A nanobody against a bacterial YdeI/OmpD-associated protein

The surface this nanobody covers is mostly helical. One stretch of the target offers aspartates and a proline, while another sets phenylalanine and leucines among asparagines and basic residues. The target is a bacterial protein annotated as bacteriocin-protection, YdeI or OmpD-associated, and the sequence may be just one of its domains.

Target sequence: MNEPGLEQVRAAKADGRWDNANTASELNVPEDFLAALEDNPEAKRFFDTLNKSSRYVIAHELTNAKKTVTRKKRFNKFLNMLLRGAKP

Starting nanobody (VHH): EVQLQASGGGLVQAGGSLRLSCAASGRTFGIYSMAWFRQAPGKEREFVTAISRSGRILSYTDSVKGRFTISRDNAKNTVYLEMNSLKPEDTAVYYCATTELVLVYGVDEESEYQYWGQGTQVTVSS

The predicted pose of the binder on its target:
């Protein structure tokens, strides 16, 4: 009997894709924030210059916001900081 | 700062069309999100639609979907609202608004917008 999902995970780990996907900064950044960066090139360019710990701050604060209102405020705040070249 | 001037309103029969313009002047390099709101007599001002600086349509309120189109011309610092298939319930003063912030969430919240035009009257007769 074959378990294709397990084979796919093992193959990703073997070729290094698991390690790349498992970096703290890239694994934790929410998809809606990444999409917003693609719509705002100046913010995207600055985001790409950030080190892993700075990206982790963004990911952590968005992931751990307990209220929707808080998450929305942090989201807009971080996006506009990046637009202006300010580190989180 | 930023000054907004809305124009293009008027009296039109139901089923007709109008095109509103909102020209921004002053410190326009910092303008990112632009929106239209409207206020009918005796009602609270309500969100209509918004557009990003890149021209991506952010949202429409449900009652105008398929009938209204927002667009912008950044070379002229102007946003437009093309209104088709107008109904008497579209009668309102239409306000344009903008902010120096990019808004992804809260696009429909008046409190997110820093600068407001004086509005232009749209009247749709039966």
């Amino acid at each position: 009997m074959n378990e294709p999902g397990l084979e796919q995970v093992r193959a990703a780990k073997a070729d290094g894709r698991w390690d790349n996907a498992n970096t703290a900064s890239e694994l934790n950044v929410p998809e809606d924030f990444l999409a917003a960066l693609e719509d705002n090139p100046e913010a995207k360019r600055f985001f790409d210059t950030l080190n892993k710990s700075s990206r982790y701050v963004i990911a952590h604060e968005l992931t751990n916001a307990k209220k929707t209102v808080t998450r929305k405020k942090r989201f807009n705040k971080f996006l506009n900081m990046l637009l202006r070249g300010a580190k989180p | 700062e930023v000054q907004l001037q809305a124009s293009g309103g008027g009296l039109v029969q139901a089923g007709g069309s109008l095109r509103l313009s909102c020209a921004a002047s002053g410190r326009t390099f910092g303008i990112y999100s632009m929106a239209w709101f409207r206020q009918a007599p005796g009602k609270e001002r309500e969100f209509v639609t918004a557009i990003s600086r890149s021209g991506r349509i952010l949202s429409y309120t449900d009652s105008v979907k398929g009938r209204f189109t927002i667009s912008r011309d950044n070379a002229k610092n102007t946003v437009y609202l093309e209104m088709n298939s107008l109904k008497p319930e579209d009668t309102a003063v239409y306000y344009c608004a903008t902010t120096e912030l990019v808004l992804v969430y809260g696009v429909d919240e008046e409190s997110e917008y820093q600068y407001w035009g004086q509005g232009t009257q749209v009247t749709v007769s039966s």

Numbering runs sequentially along each chain rather than by an antibody scheme. All structures and binding outcomes here are computed predictions, with no measurements behind them.

In the starting model, the binder's CDR3 residues L101, V102, V104 and Y105 lie along the target helix carrying K72, F75, N76, L79 and N80. From CDR2, S54 and R56 engage target D39, and R53 pairs with target E42. CDR1 rests Y32 on target L83. Each candidate is built on, and compared with, the best design so far, which I call the working design.

1. Once Q114D is introduced, the predicted interaction stays about the same. This CDR3 position has no lasting target contact as either glutamine or aspartate, so the new charge probably has little to act on. The mutation is not kept.

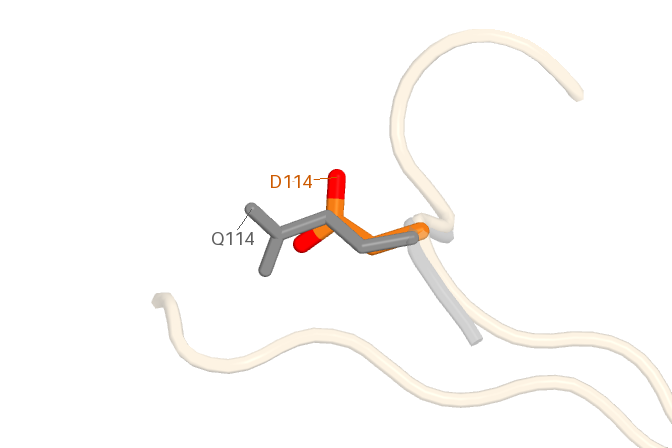
Q114D, with no target residue near enough to draw; close-ups show the old side chain in gray, the new in orange and target residues in blue. The close-ups each come from a single predicted structure, whose polar contacts are dashed; the text counts only contacts that most of the models share.

2. Swap in L101D/V102F and the nanobody ends up a weaker predicted binder. Binder L101 had rested on target N80, while V102 sat against target N40 and L79 and made a backbone hydrogen bond to N80. The candidate cannot be placed reliably. Phenylalanine may be too bulky, or aspartate costly to strip of water, and both are dropped.

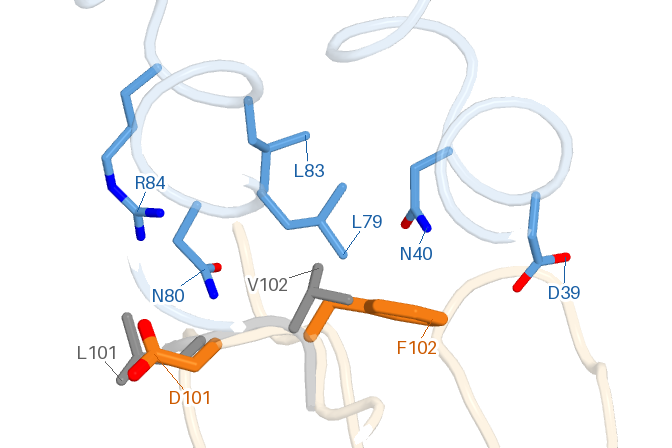
L101D/V102F overlaid on the earlier pose, near target N40, L79, N80 and L83.

3. The L101R/Y105M variant shows greatly improved predicted binding and becomes the working design. M105 keeps the tyrosine's packing against target K72 and F75 and its backbone hydrogen bond to target N76, but gives up the hydrogen bond to target D32. R101 only grazes target N76 and N80, where leucine had packed against N80. Elsewhere, binder V104 gains contact with target L79, and binder R53 loses its salt bridge to target E42. Flexible methionine may let the loop settle better against the helix, though neither mutation can be credited alone.

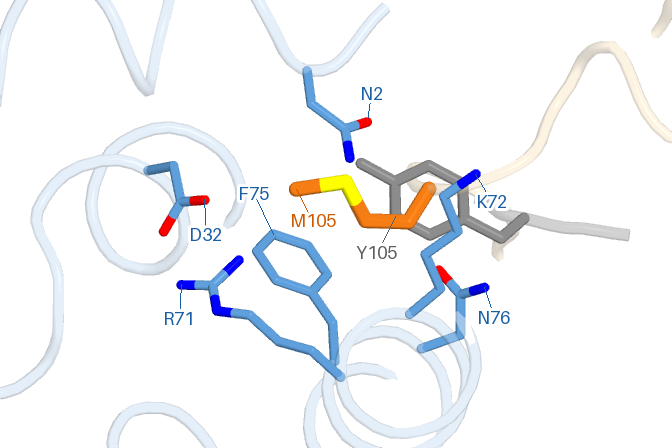
Y105M among target D32, K72, F75 and N76.

4. The effect of R101N/G106V on predicted target engagement is a large reduction. Both CDR3 residues had made only glancing contacts, R101 with target N76 and N80, and G106 with target K72. No dependable bound arrangement emerges. Glycine may allow a loop shape that valine resists, or the arginine may matter more than its contacts suggest. Both mutations are discarded.

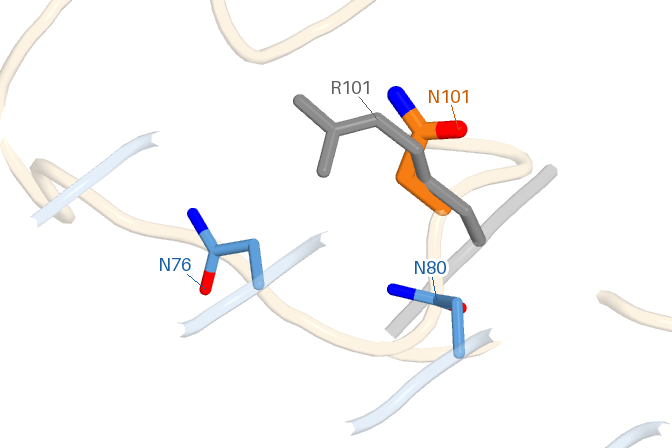
R101N superposed on the earlier pose beside target N76 and N80.

5. Once L58V/V102I/L103N/G106S is introduced, the predicted interaction weakens sharply, so the working design stands. Of these binder residues, only V102 was firmly engaged, at target N40, L79 and N80. L103 brushed target N76, G106 brushed target K72, and L58 in CDR2 had no stable contact. The candidate's placement is uncertain, and a disturbed CDR3 shape is one plausible cause.

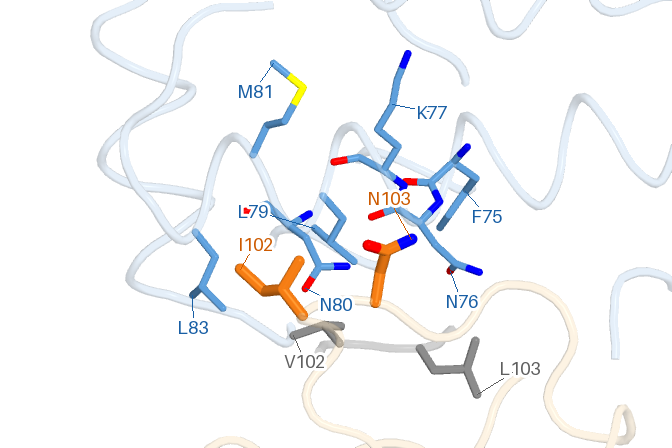
V102I/L103N laid over the earlier pose, with target F75, N76, L79 and N80.

6. Swap in S33T and the result is a stronger predicted binder, which becomes the working design. Neither serine nor threonine at this CDR1 position holds a contact with the target, so the contacts do not explain the gain. The added methyl group might steady the loop around neighboring binder Y32.

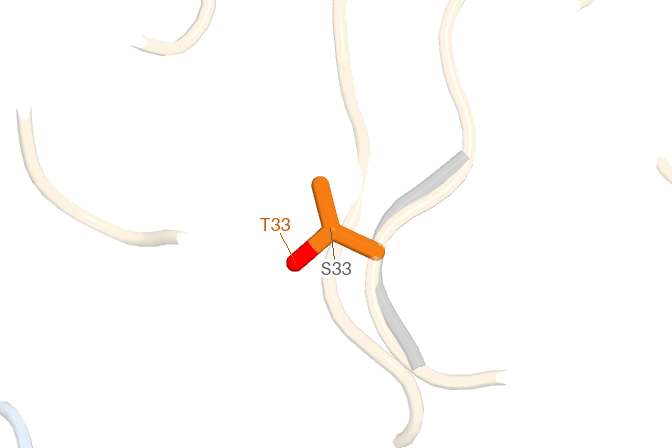
S33T, with no target residue close enough to be shown.

7. The R56K variant shows essentially unchanged predicted binding. In CDR2, lysine still lies against target D39 but lacks the salt bridge that arginine makes to it. That suggests this particular charge pair adds little, as often happens when water competes for both partners. The working design keeps R56.

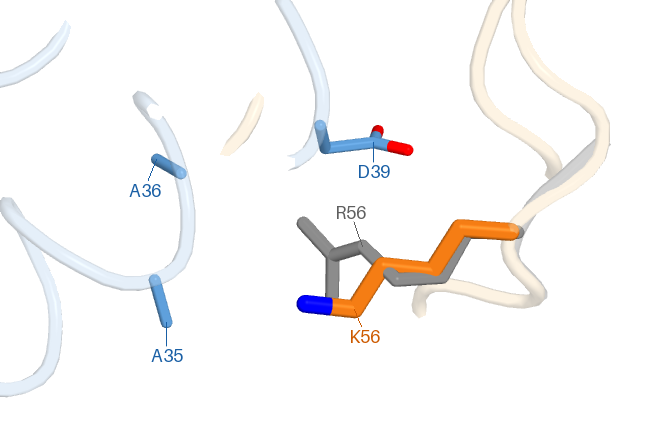
R56K next to target A35, A36 and D39.

8. With S54P, predicted target engagement falls far below that of the working design. The CDR2 serine had hydrogen bonded to target D39, whereas proline merely rests against it. Binder S52 also loses a hydrogen bond it was making to that aspartate. Proline has neither a hydroxyl nor a backbone NH and restricts the loop, which probably leaves the carboxylate short of donors. It is rejected.

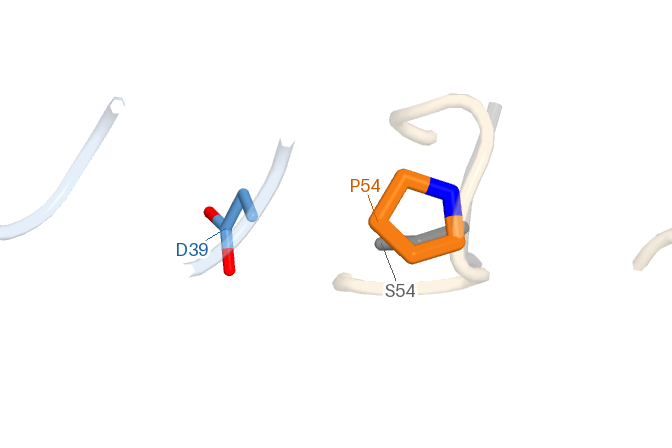
S54P beside target D39.

9. Once Y32R is introduced, the modelled interaction weakens greatly. The CDR1 arginine still touches target L83, as tyrosine did, and even adds a salt bridge to target E42, so the contacts alone do not account for the loss. An aromatic ring may simply cover leucine better than a flexible charged chain does. Y32 stays.

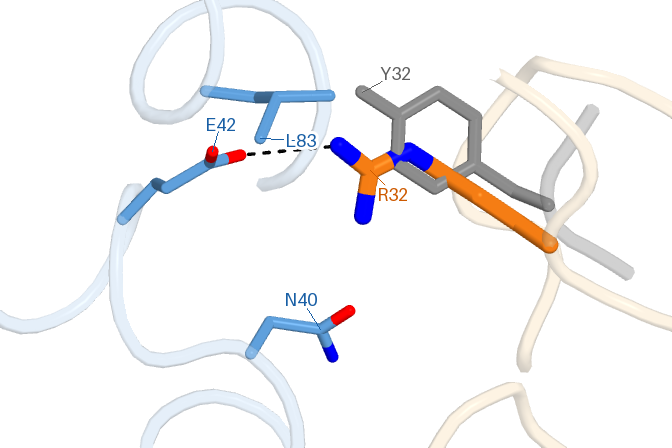
Y32R with target N40, E42 and L83.

10. Swap in F29S/S54M/E100G/E112Q and the nanobody is predicted to bind more strongly, so all four carry forward. M54 trades serine's hydrogen bond to target D39 for packing against target D39 and P41, whose ring suits a nonpolar partner. Binder positions 29 in CDR1 and 100 and 112 in CDR3 make no persistent target contact before or after. The new packing may help, but so may altered loop flexibility or the removal of negative charge.

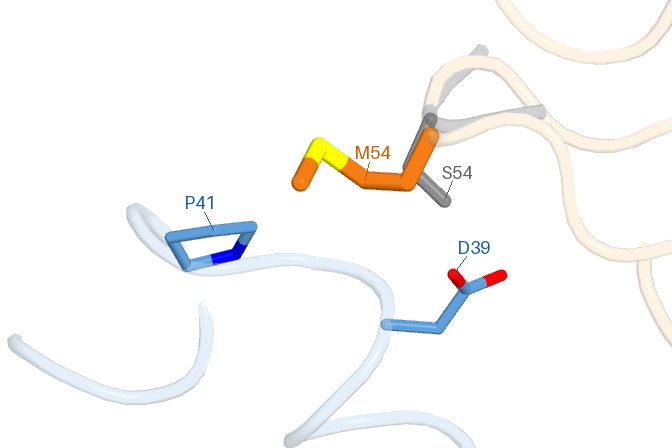
S54M alongside target D39 and P41.

11. The R101L/V104L variant shows much reduced predicted binding and is set aside. In the working design, R101 now rests on target N80, and V104 sits against target F75 and L79 with a backbone hydrogen bond to target N76. The candidate has no trustworthy placement. Leucine may overfill the valine's spot, although losing the arginine could also be responsible.

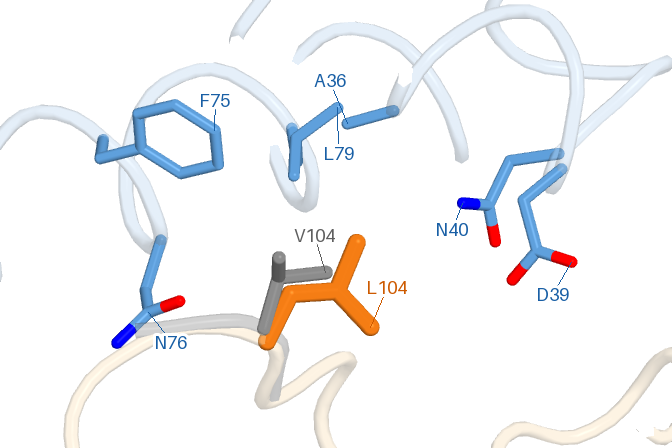
V104L amid target A36, F75, N76 and L79.

12. For S52L/V102T/G106N/E109L, predicted engagement drops steeply, and nothing is kept. The leucines cannot reproduce the hydrogen bond from binder S52 to target D39 or the salt bridge from binder E109, in CDR3, to target K72. Threonine puts a hydroxyl where V102 met target N40 and L79, and asparagine replaces the glycine near target K72. Any of these could hurt, and the modelled complex is too uncertain to say which.

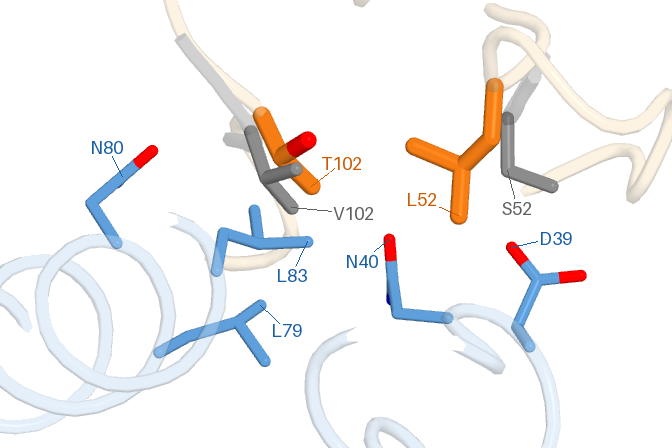
S52L/V102T mapped onto the earlier pose, with target D39, N40, L79 and N80.

13. Once M54Y is introduced, the predicted interaction becomes far weaker. Where methionine lay against target D39 and P41, tyrosine shifts to target N40 and P41, and binder S52 loses its hydrogen bond to target D39. The rigid ring probably displaces CDR2, costing the same bond that proline did. M54 is retained.

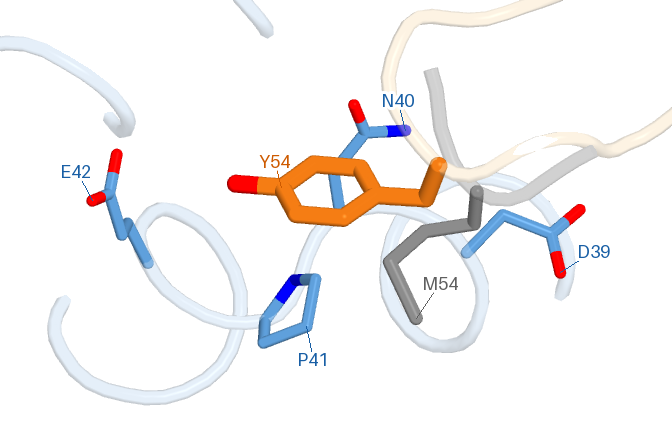
M54Y near target D39, N40, P41 and E42.

14. Swap in R101E/M105G and you get a weaker predicted binder. E101 still contacts target N80, and G105 keeps the backbone hydrogen bond to target N76, but methionine's packing against target K72 and F75 is gone. Binder V104 also comes off target L79, while binder R53 regains its salt bridge to target E42. Lost nonpolar contact is a likely cause, with the charge reversal possibly contributing. Neither mutation is adopted.

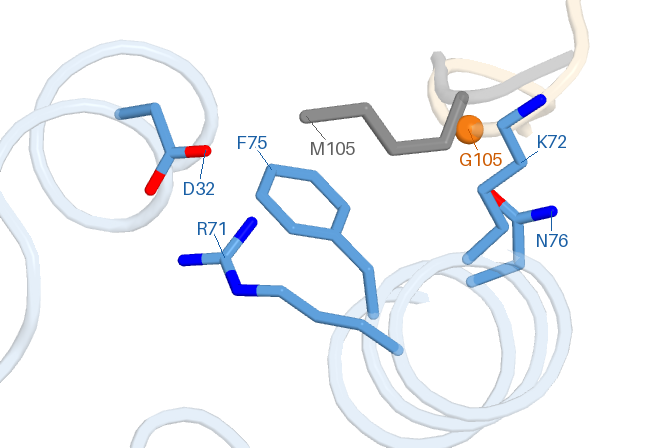
M105G with target D32, K72, F75 and N76.

15. The M54S/R101E/V104I/M105Y variant shows far poorer predicted binding and is dropped. S54 recovers its hydrogen bond to target D39 but leaves target P41, and Y105 again hydrogen bonds to target D32 while covering target K72 and F75. E101 and I104 keep their predecessors' contacts, but binder E109 loses its salt bridge to target K72. The cause cannot be isolated, though the restored hydrogen bonds evidently do not compensate.

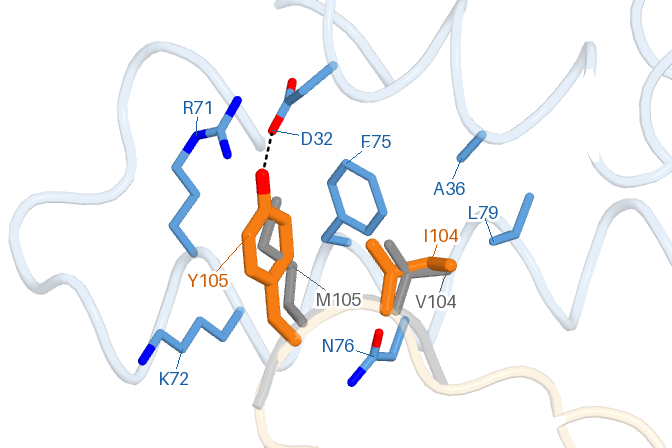
V104I/M105Y among target D32, K72, F75, N76 and L79.

16. With R101K/E109D, predicted target engagement is comparable to that of the working design, which stays as it is. Lysine only skims target N80, where arginine packed, and the shorter aspartate no longer bridges to target K72. Both charges are conserved, so charge may matter more here than those exact contacts.

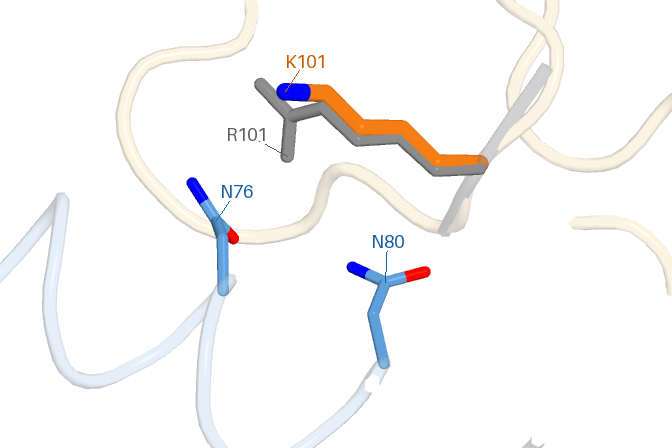
R101K beside target N76 and N80.

17. Once Y32G/L103W is introduced, the predicted interaction weakens severely, and the pair is rejected. Glycine removes the ring that covered target L83, while tryptophan adds bulk where L103 only brushed target N76. The candidate finds no convincing position on the target, and either lost packing or crowding could be the reason.

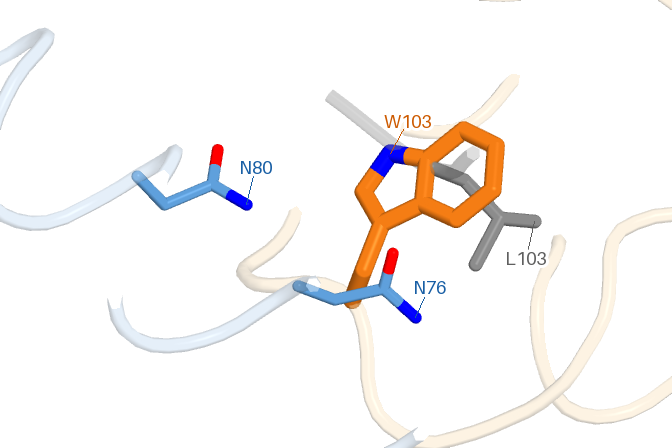
L103W overlaid on the earlier pose near target N76 and N80.

The best design overall is candidate 10, which carries F29S/S33T/S54M/E100G/L101R/Y105M/E112Q relative to the start. It is predicted to bind far better than the starting nanobody, and its interface is modelled with confidence.

Final sequence: EVQLQASGGGLVQAGGSLRLSCAASGRTSGIYTMAWFRQAPGKEREFVTAISRMGRILSYTDSVKGRFTISRDNAKNTVYLEMNSLKPEDTAVYYCATTGRVLVMGVDEESQYQYWGQGTQVTVSS

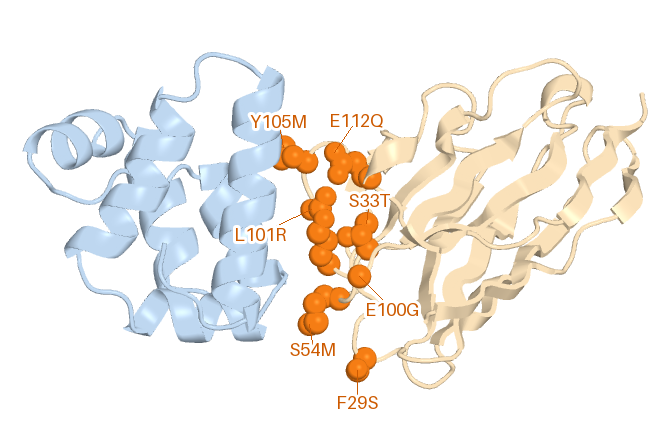
The whole final complex, with the target in pale blue, the binder in pale orange and side chains that differ from the start as orange spheres.

For this target, the predictions favor a CDR3 that combines backbone hydrogen bonds to target N76 and N80 with modestly sized nonpolar side chains. That means binder V102 against target N40 and L79, V104 against target F75 and L79, and M105 against target K72 and F75. Beside them, binder position 101 appears to suit arginine or lysine. Every candidate that alters binder V102, L103, V104 or G106 fares worse, as does every one with an acid at 101. These changes always come with others, so treat them as risky rather than individually ruled out.

Outside CDR3, the models favor aromatic binder Y32 on target L83, threonine at binder position 33, and a hydrogen bond from binder S52 to target D39. Binder position 54 accommodates serine or flexible methionine, with methionine reaching target P41 in the best design. Avoid proline and tyrosine there. The salt bridges from binder R56 and E109 look dispensable, and the predictions give no support for sacrificing aromatic or nonpolar packing to gain one with target E42.